Researcher: Start with the target, an MBL fold metallo-hydrolase from Bacillales. Its sequence, possibly one domain of the protein, is: MNMNLPPVAETVPECKLTIMNAGFCIIKKSHLLKGADPSDISVPSLFFLIKHPVHGNILFDTGYSTRYFEATKNFPFSLMNKITPVKITEKENAISQLLEKNITSKQIQTVILSHLHADHVGGISDFNYSTIYVSKKEWRYCQQPKLKLLFKGYLKQLFKNINLSSLKQLDFEESGCSYGPFFNTIDLFKDNSIILVPLPGHSIGQCGLLLNISNKERYFLIADSVYVKANYQKNKGGSLLSRIAHYNRKQYESNFPMLKQLEMDNPDLMIIPSHDPNLYSQFISK
The 64-residue minibinder we start from is: MTKKEKKEKLKKLFKKVKKLLIEKLEERAKDVKDKKEKKELKNFYKSVMKYMKKDVNKNLKKIK

The two are predicted to dock like this:
Amino acid sequence: MNMNLPPVAETVPECKLTIMNAGFCIIKKSHLLKGADPSDISVPSLFFLIKHPVHGNILFDTGYSTRYFEATKNFPFSLMNKITPVKITEKENAISQLLEKNITSKQIQTVILSHLHADHVGGISDFNYSTIYVSKKEWRYCQQPKLKLLFKGYLKQLFKNINLSSLKQLDFEESGCSYGPFFNTIDLFKDNSIILVPLPGHSIGQCGLLLNISNKERYFLIADSVYVKANYQKNKGGSLLSRIAHYNRKQYESNFPMLKQLEMDNPDLMIIPSHDPNLYSQFISK
Amino acid sequence: MTKKEKKEKLKKLFKKVKKLLIEKLEERAKDVKDKKEKKELKNFYKSVMKYMKKDVNKNLKKIK
Repeated sequence: MNMNLPPVAETVPECKLTIMNAGFCIIKKSHLLKGADPSDISVPSLFFLIKHPVHGNILFDTGYSTRYFEATKNFPFSLMNKITPVKITEKENAISQLLEKNITSKQIQTVILSHLHADHVGGISDFNYSTIYVSKKEWRYCQQPKLKLLFKGYLKQLFKNINLSSLKQLDFEESGCSYGPFFNTIDLFKDNSIILVPLPGHSIGQCGLLLNISNKERYFLIADSVYVKANYQKNKGGSLLSRIAHYNRKQYESNFPMLKQLEMDNPDLMIIPSHDPNLYSQFISK
Repeated sequence: MTKKEKKEKLKKLFKKVKKLLIEKLEERAKDVKDKKEKKELKNFYKSVMKYMKKDVNKNLKKIK
């Protein structure tokens, strides 16, 4: 019932957030919110650069990558690109955009993956020098055969070559602690700056990231827990076709009341879904 | 690998993919109570199947 977050102490290291986008997927507007008109829209795939004053540069997700096209070139993986057409060029790859900001892959200390769908893990092969975090449940689920994973929305070829010595599996059940109204969270650096929060439903092991910059500047990066803010504000998901993509539709929709209450109880919190076109317009195309 | 073996491998793959697609349809249809929505779901899977058959036939023609 009460979703008030703890205050952000002045001792919390002050991070800086940069919101970026790597690629677009073309879908119907009704896919985002049931009842919307059936015209096409390009939906973004947001990813996030977080500069931590002690721990350096951190990514939350990597968006799509041009590797998507090689991965979906041949049958049966070509089905994915037919159903969800993708637009991205090489200069839009996460690594290319970071280089334009004078940040090399060697300068990315950490990559946190919300889940392993193609529009989040897409650029992971460019970050060979990073420690990579993903939930234990998500990683284990994604060890299934490539063909079975395809029907769950995964392109195993995008993440099968992750260097296991650099991979850390987030075990929310074993290592998780409470943080305000959330159970089983992981305070990544034990300094309250970055709190990883399980948000299962869209995928088995999806996690979000609560970024505590100050009491006046807080972000909750929720990945695919909704498509648009209207989903939780109206307690209304997308069309039937969007719902078949979720790991557990009931669990996915059960997060909507919590997200609405969290927004109401924390007026200085900004909740950021990874695919909301309005947030793309607000932060990137303007 | 011979032309015959390549074609046979692709046909086996199509059969396996078709089976998985039908299994996914049946799994997702269990929770759909509305008759119109259930029909929309079935029509979506039929359209994917039609695309898949066309794509496989195109690839079979390319095998030489």
Where do they meet?

Modeller: Two binder helices lie on a patch of the target that is both greasy and basic. The target's Phe75, Leu79, Ile83, Leu147, Phe151, Leu240 and Ile244 offer hydrophobic surface, while its Lys34, Lys82, Lys152, Arg243 and Arg249 bring positive charge. Everything here is computed: a structure prediction model's interface score, not a laboratory assay, decides how each design ranks, and real binding is unknown.

Researcher: The first design changes leucine 21 to lysine, in helix 1. What happens?

Modeller: It is inferior by the score, so the starting design remains the reference. Leu21 rests on the target's Phe151. Lys21 still touches that ring, but the neighbouring Lys24 loses its hydrogen bond to the Phe151 backbone. Probably a charged side chain is a poorer partner for an aromatic ring than leucine is.

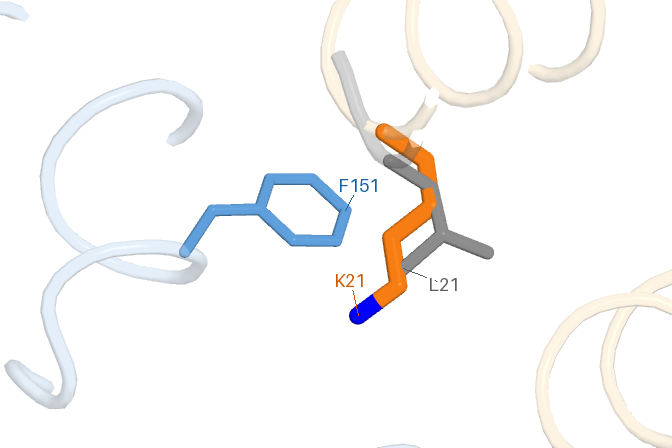
Leucine 21 to lysine beside the target's Phe151, with the old side chain gray, the new one orange and the target blue. Each close-up shows one of several predicted models, with close polar atoms joined by dashes; the text goes by what most predictions agree on, which may be fewer bonds.

Researcher: Next, aspartate 31 to glutamate, near the end of helix 1?

Modeller: The modelled interface improves, and Glu31 enters the reference. The listed contacts hardly explain it: both side chains only skim the target's Arg249, and binder residues Arg28 and Phe44 each lose a contact. One inference is that the longer acid is better able to approach a basic residue.

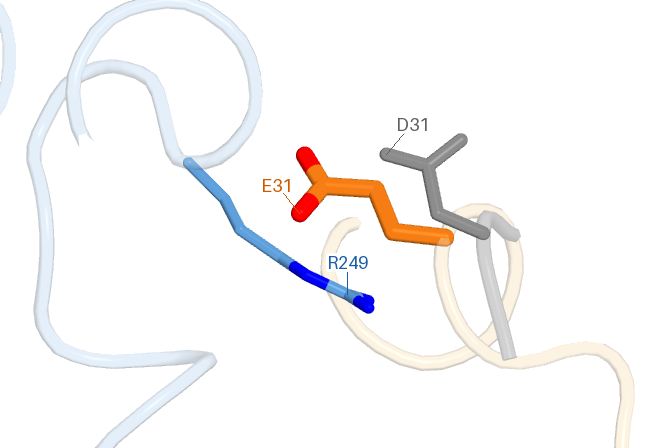
Aspartate 31 to glutamate, near the target's Arg249.

Researcher: Now a pair: leucine 13 to alanine in helix 1, and glutamate 37 to aspartate in helix 2?

Modeller: This design is far inferior, and the reference stands. Leu13 covers the target's Phe75, whereas Ala13 scarcely reaches it. Asp37 keeps its predecessor's contacts with the target's Leu240 and Arg243. The lost hydrophobic cover is the likelier cause, though the edits aren't separated.

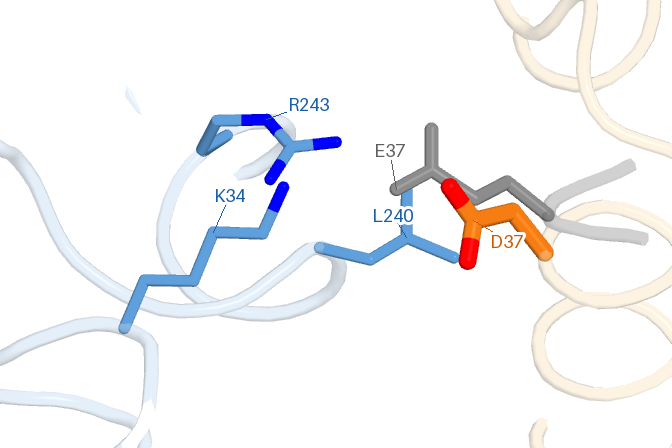
Glutamate 37 to aspartate, with the target's Lys34, Leu240 and Arg243.

Researcher: What if leucine 13 goes to phenylalanine instead, together with methionine 52 to glutamine in helix 2?

Modeller: By the score it is again far inferior, and nothing is carried forward. In the reference, Leu13 and Met52 both cover the target's Phe75, and Met52 also reaches Leu79. With the edits, the model no longer places the binder with confidence, so there are no reliable contacts to reason from. A polar glutamine in a greasy spot may contribute, as may the bulkier Phe13.

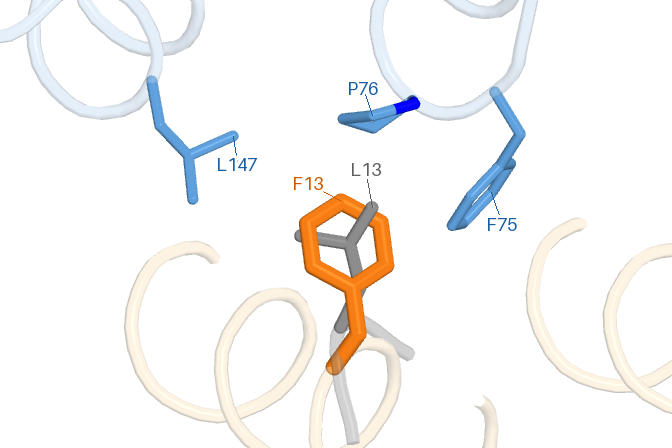
Leucine 13 to phenylalanine, with the target's Phe75, Pro76 and Leu147.

Researcher: And lysine 24 to arginine in helix 1, with tyrosine 51 to asparagine in helix 2?

Modeller: The score is essentially unchanged, so the reference is kept. Arg24 holds the hydrogen bond to the Phe151 backbone and adds one to the backbone of Ile244. Asn51 gives up Tyr51's packing on the target's Leu79 and Lys82, while the binder's Asp55 gains a salt bridge with Lys82. Gains and losses may simply offset each other.

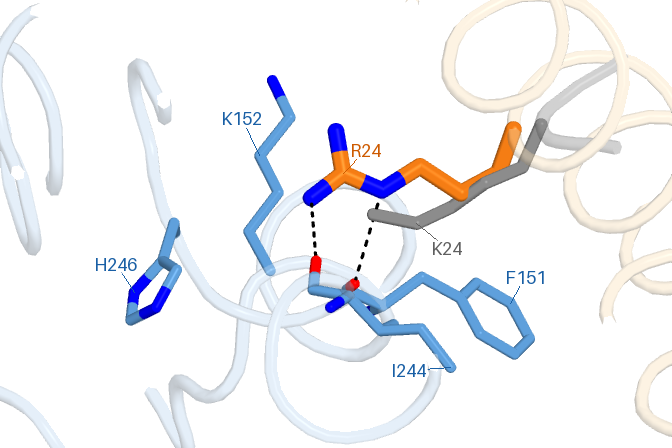
Lysine 24 to arginine, with the target's Phe151, Lys152, Ile244 and His246.

Researcher: Then reverse the charge: lysine 24 to glutamate, alongside aspartate 55 to glutamate in helix 2?

Modeller: This one is superior, and both edits join the reference. Glu24 trades the backbone hydrogen bond for packing on Phe151 and a salt bridge with the target's Lys152. Glu55 keeps the hydrogen bond to Ser78 and now also packs on Phe75. Added acid plausibly suits this basic surface, but the pair doesn't show which edit matters.

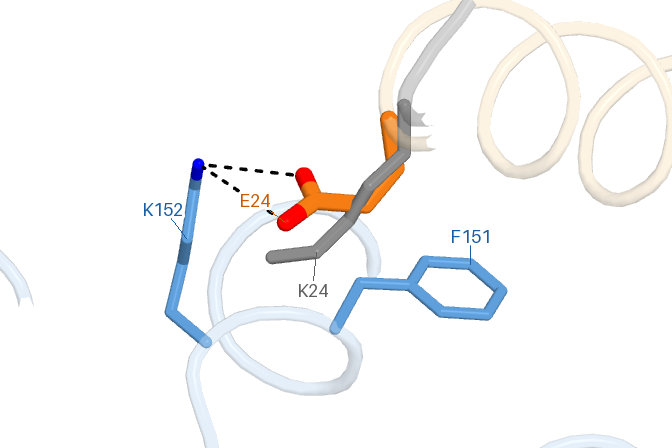
Lysine 24 to glutamate, with the target's Phe151 and Lys152.

Researcher: Valine 32 to alanine in the loop, plus tyrosine 51 to methionine?

Modeller: The modelled interface improves once more, and both edits are carried forward. Val32 packs on the target's Leu240; Ala32 gives that up and merely grazes Arg249. Met51 leaves Leu79 and Lys82 for Ile83, a hydrophobic match. Meanwhile Glu31 gains hydrogen bonds with Arg249, through both its backbone and its side chain. Those new bonds may help, though neither edit can be credited alone.

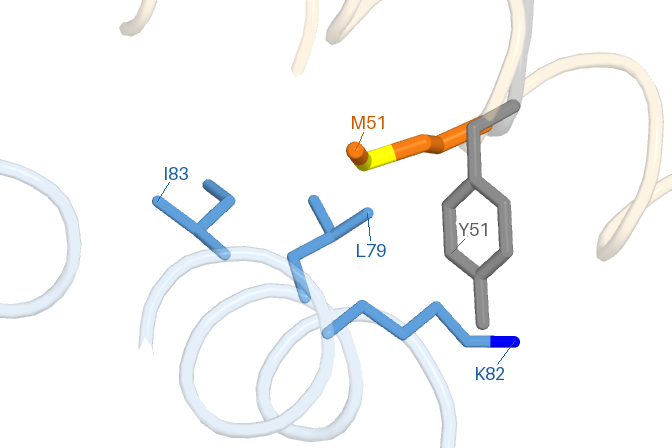
Tyrosine 51 to methionine, with the target's Leu79, Lys82 and Ile83.

Researcher: Next, glutamate 40 to aspartate and glutamate 55 to phenylalanine, both in helix 2?

Modeller: Far inferior; the reference stays. Asp40 still packs on Leu240 but loses Glu40's salt bridge with the target's Arg243. Phe55 stays on Phe75 but gives up Glu55's hydrogen bond to Ser78 and salt bridge with Lys82. An aromatic side chain cannot replace that charge, a probable part of the drop.

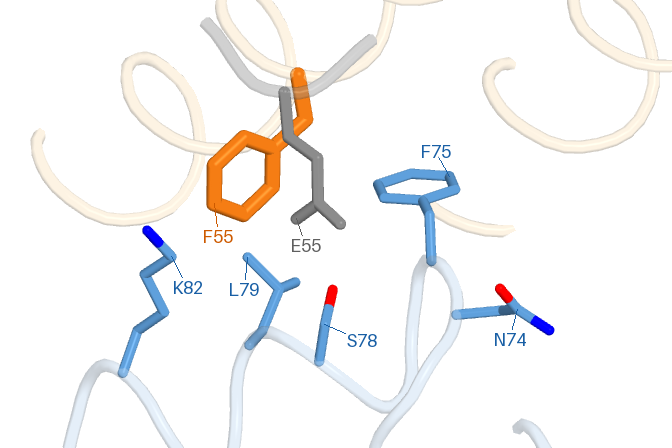
Glutamate 55 to phenylalanine, with the target's Asn74, Phe75, Ser78, Leu79 and Lys82.

Researcher: Valine 17 to alanine in helix 1, with glutamate 55 to proline?

Modeller: The modelled interface deteriorates badly, and neither edit is kept. Val17 touches the target's Phe75, Pro76 and Phe151; Ala17 retains only Phe151. Pro55 loses nearly everything Glu55 had. Proline also fits poorly within a helix, so either edit could be doing the harm.

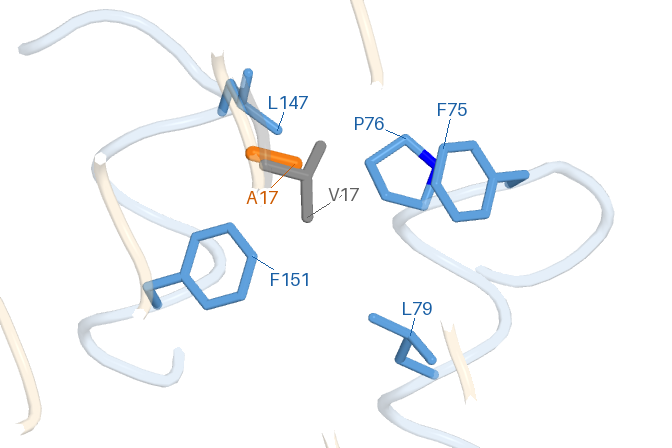
Valine 17 to alanine, with the target's Phe75, Pro76, Leu79, Leu147 and Phe151.

Researcher: Suppose glutamate 24 returns to lysine while glutamate 40 becomes arginine?

Modeller: There is no real change by the score, and the reference is retained. Lys24 loses the salt bridge with Lys152 but packs on Phe151, Ile244 and Ala245 and hydrogen-bonds to the His246 backbone. Arg40 drops Glu40's salt bridge with Arg243 and its packing on Leu240. Lys24's new contacts may compensate.

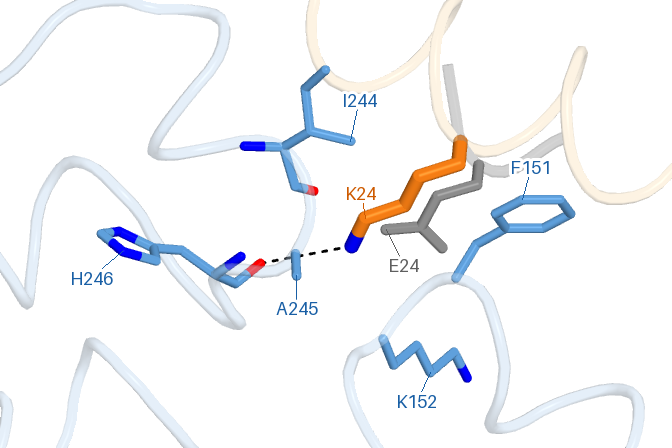
Glutamate 24 to lysine, with the target's Phe151, Lys152, Ile244, Ala245 and His246.

Researcher: Two aromatics in helix 1: leucine 20 to tyrosine and leucine 21 to phenylalanine?

Modeller: That is inferior, so both leucines remain. Tyr20 still meets the target's Leu147, Lys148 and Phe151, and Phe21 still meets Phe151. Elsewhere, Glu37 loses its salt bridge with Lys34. The direct contacts don't account for the result; extra bulk may be hard to accommodate here.

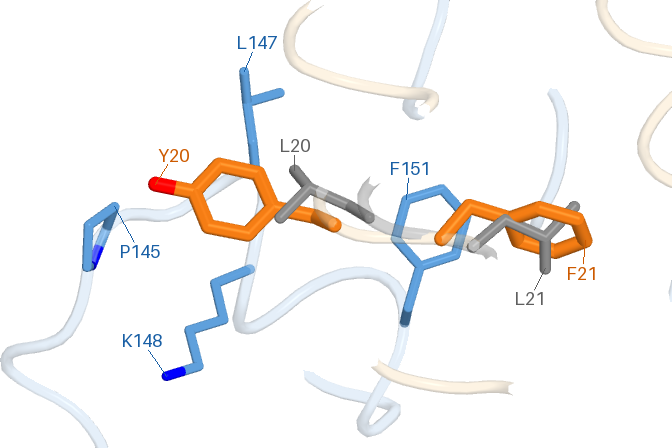
Leucine 20 to tyrosine and leucine 21 to phenylalanine, with the target's Pro145, Leu147, Lys148 and Phe151.

Researcher: Glutamate 31 back to aspartate, with methionine 52 to leucine?

Modeller: It is far inferior, and the reference holds. Asp31 keeps both hydrogen bonds with Arg249 but loses the packing against it. Leu52 touches the same Phe75 and Leu79 as Met52. The shorter acid's weaker cover of Arg249 is a possible reason, but so large a drop isn't clear from these contacts.

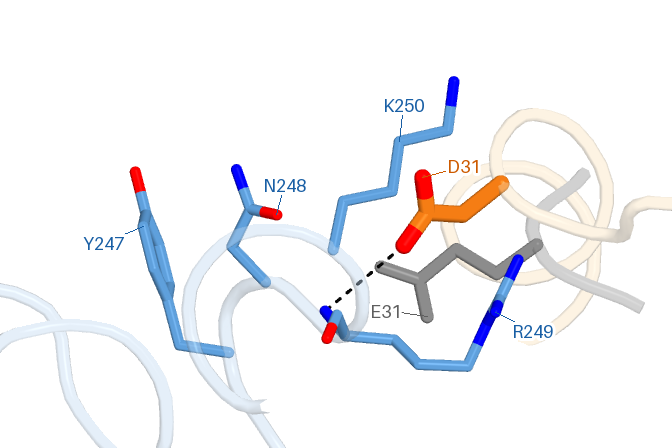
Glutamate 31 to aspartate, with the target's Tyr247, Asn248, Arg249 and Lys250.

Researcher: Arginine 28 to valine in helix 1, and methionine 52 to phenylalanine?

Modeller: By the score this is far inferior too, and neither edit is adopted. Val28 actually touches more of the target, adding Leu240 and Arg243 to Ile244. Phe52 keeps Phe75 but loses Leu79, and Glu31's hydrogen bonds with Arg249 disappear. Losing that polar link may outweigh the added greasy contact.

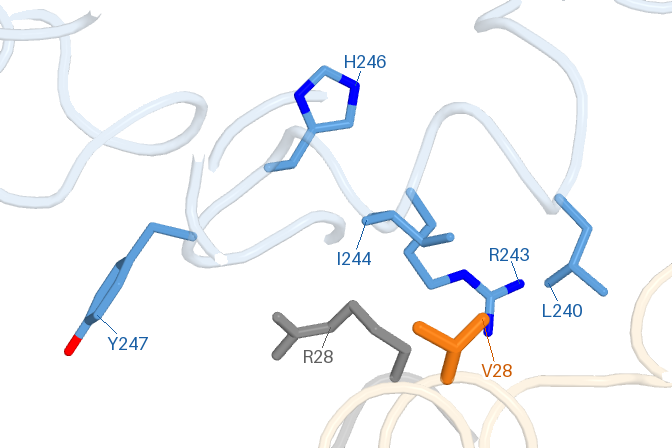
Arginine 28 to valine, with the target's Leu240, Arg243, Ile244, His246 and Tyr247.

Researcher: Leucine 20 to serine, with glutamate 37 to lysine?

Modeller: The interface deteriorates sharply in the model, and the reference is unchanged. Ser20 keeps Leu147 and Phe151 but loses Lys148. Glu37 forms salt bridges with the target's Lys34, Arg243 and Arg249; Lys37 instead sets like charge near Arg243. That repulsion is a likely contributor, as is the small, polar serine.

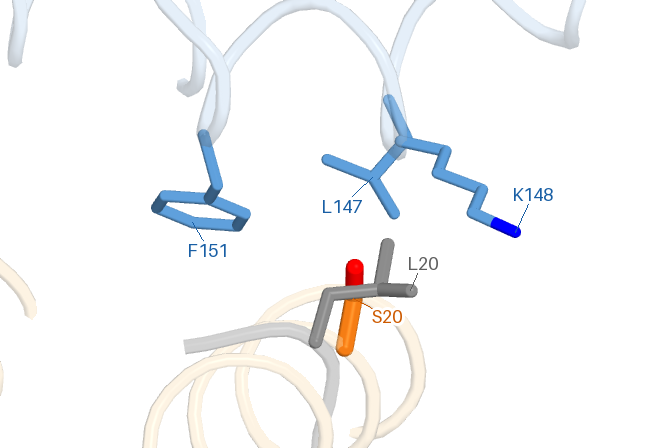
Leucine 20 to serine, with the target's Leu147, Lys148 and Phe151.

Researcher: And glutamate 37 to aspartate again, now with valine 56 to alanine in helix 2?

Modeller: Inferior, so the reference survives. Asp37 keeps the salt bridge with Lys34 but loses those with Arg243 and Arg249. Val56 packs on Phe75, while Ala56 has no steady contact with the target. Shorter side chains at both positions probably reach less, and their shares can't be split.

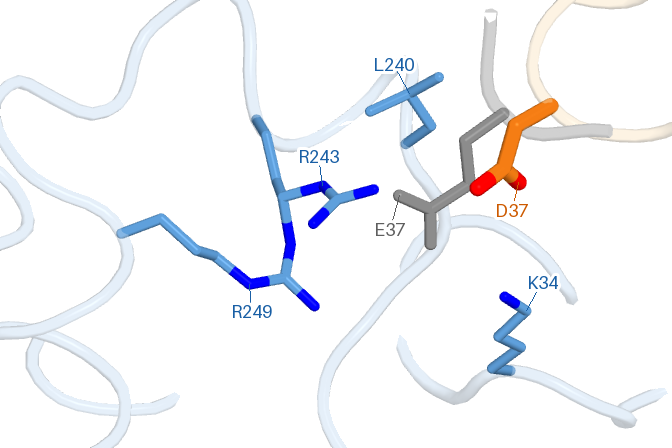
Glutamate 37 to aspartate, with the target's Lys34, Leu240, Arg243 and Arg249.

Researcher: Which design ends up best?

Modeller: The reference holding glutamate 24, glutamate 31, alanine 32, methionine 51 and glutamate 55. It is far superior to the starting design by the score, and its interface is predicted with confidence. Its sequence is: MTKKEKKEKLKKLFKKVKKLLIEELEERAKEAKDKKEKKELKNFYKSVMKMMKKEVNKNLKKIK

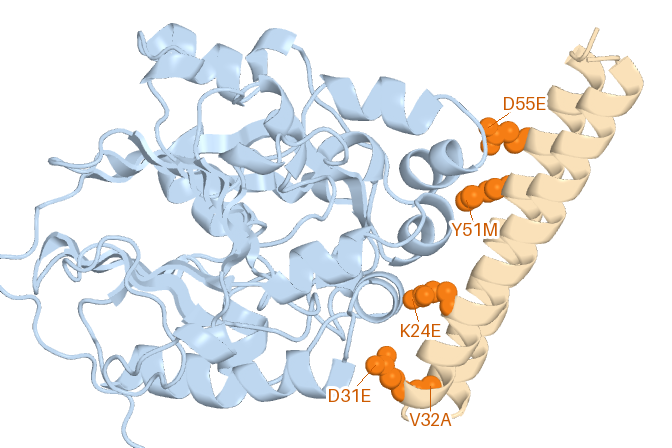
The whole final complex, target pale blue and binder pale orange, with side chains that differ from the start as orange spheres.

Researcher: So what does this target want from a binder?

Modeller: The predictions favor a greasy core ringed by acids. In helix 1, keep leucine at 13, 20 and 21 and valine at 17, facing Phe75, Leu147 and Phe151. Lysine at 21 is the only loss there tested alone; the rest came in pairs. In helix 2, Met52 and Val56 cover Phe75, and every replacement tried sits in a losing pair.

Around that core, glutamate is favored at 31, near Arg249, where its gain over aspartate was seen alone. Glutamate also looks best at 37, facing Lys34, Arg243 and Arg249, and at 55, near Ser78 and Lys82. Arg28 is worth keeping, with less certainty.

Some positions are forgiving. Position 24 accepts either charge without a clear preference, and Tyr51 can be replaced. Glu40's salt bridge may be dispensable, since arginine there came with no overall change.

Avoid lysine at 21 or 37, and be wary of trimming the greasy contacts to alanine or serine, of adding aromatic bulk to the core, and of phenylalanine or proline at 55.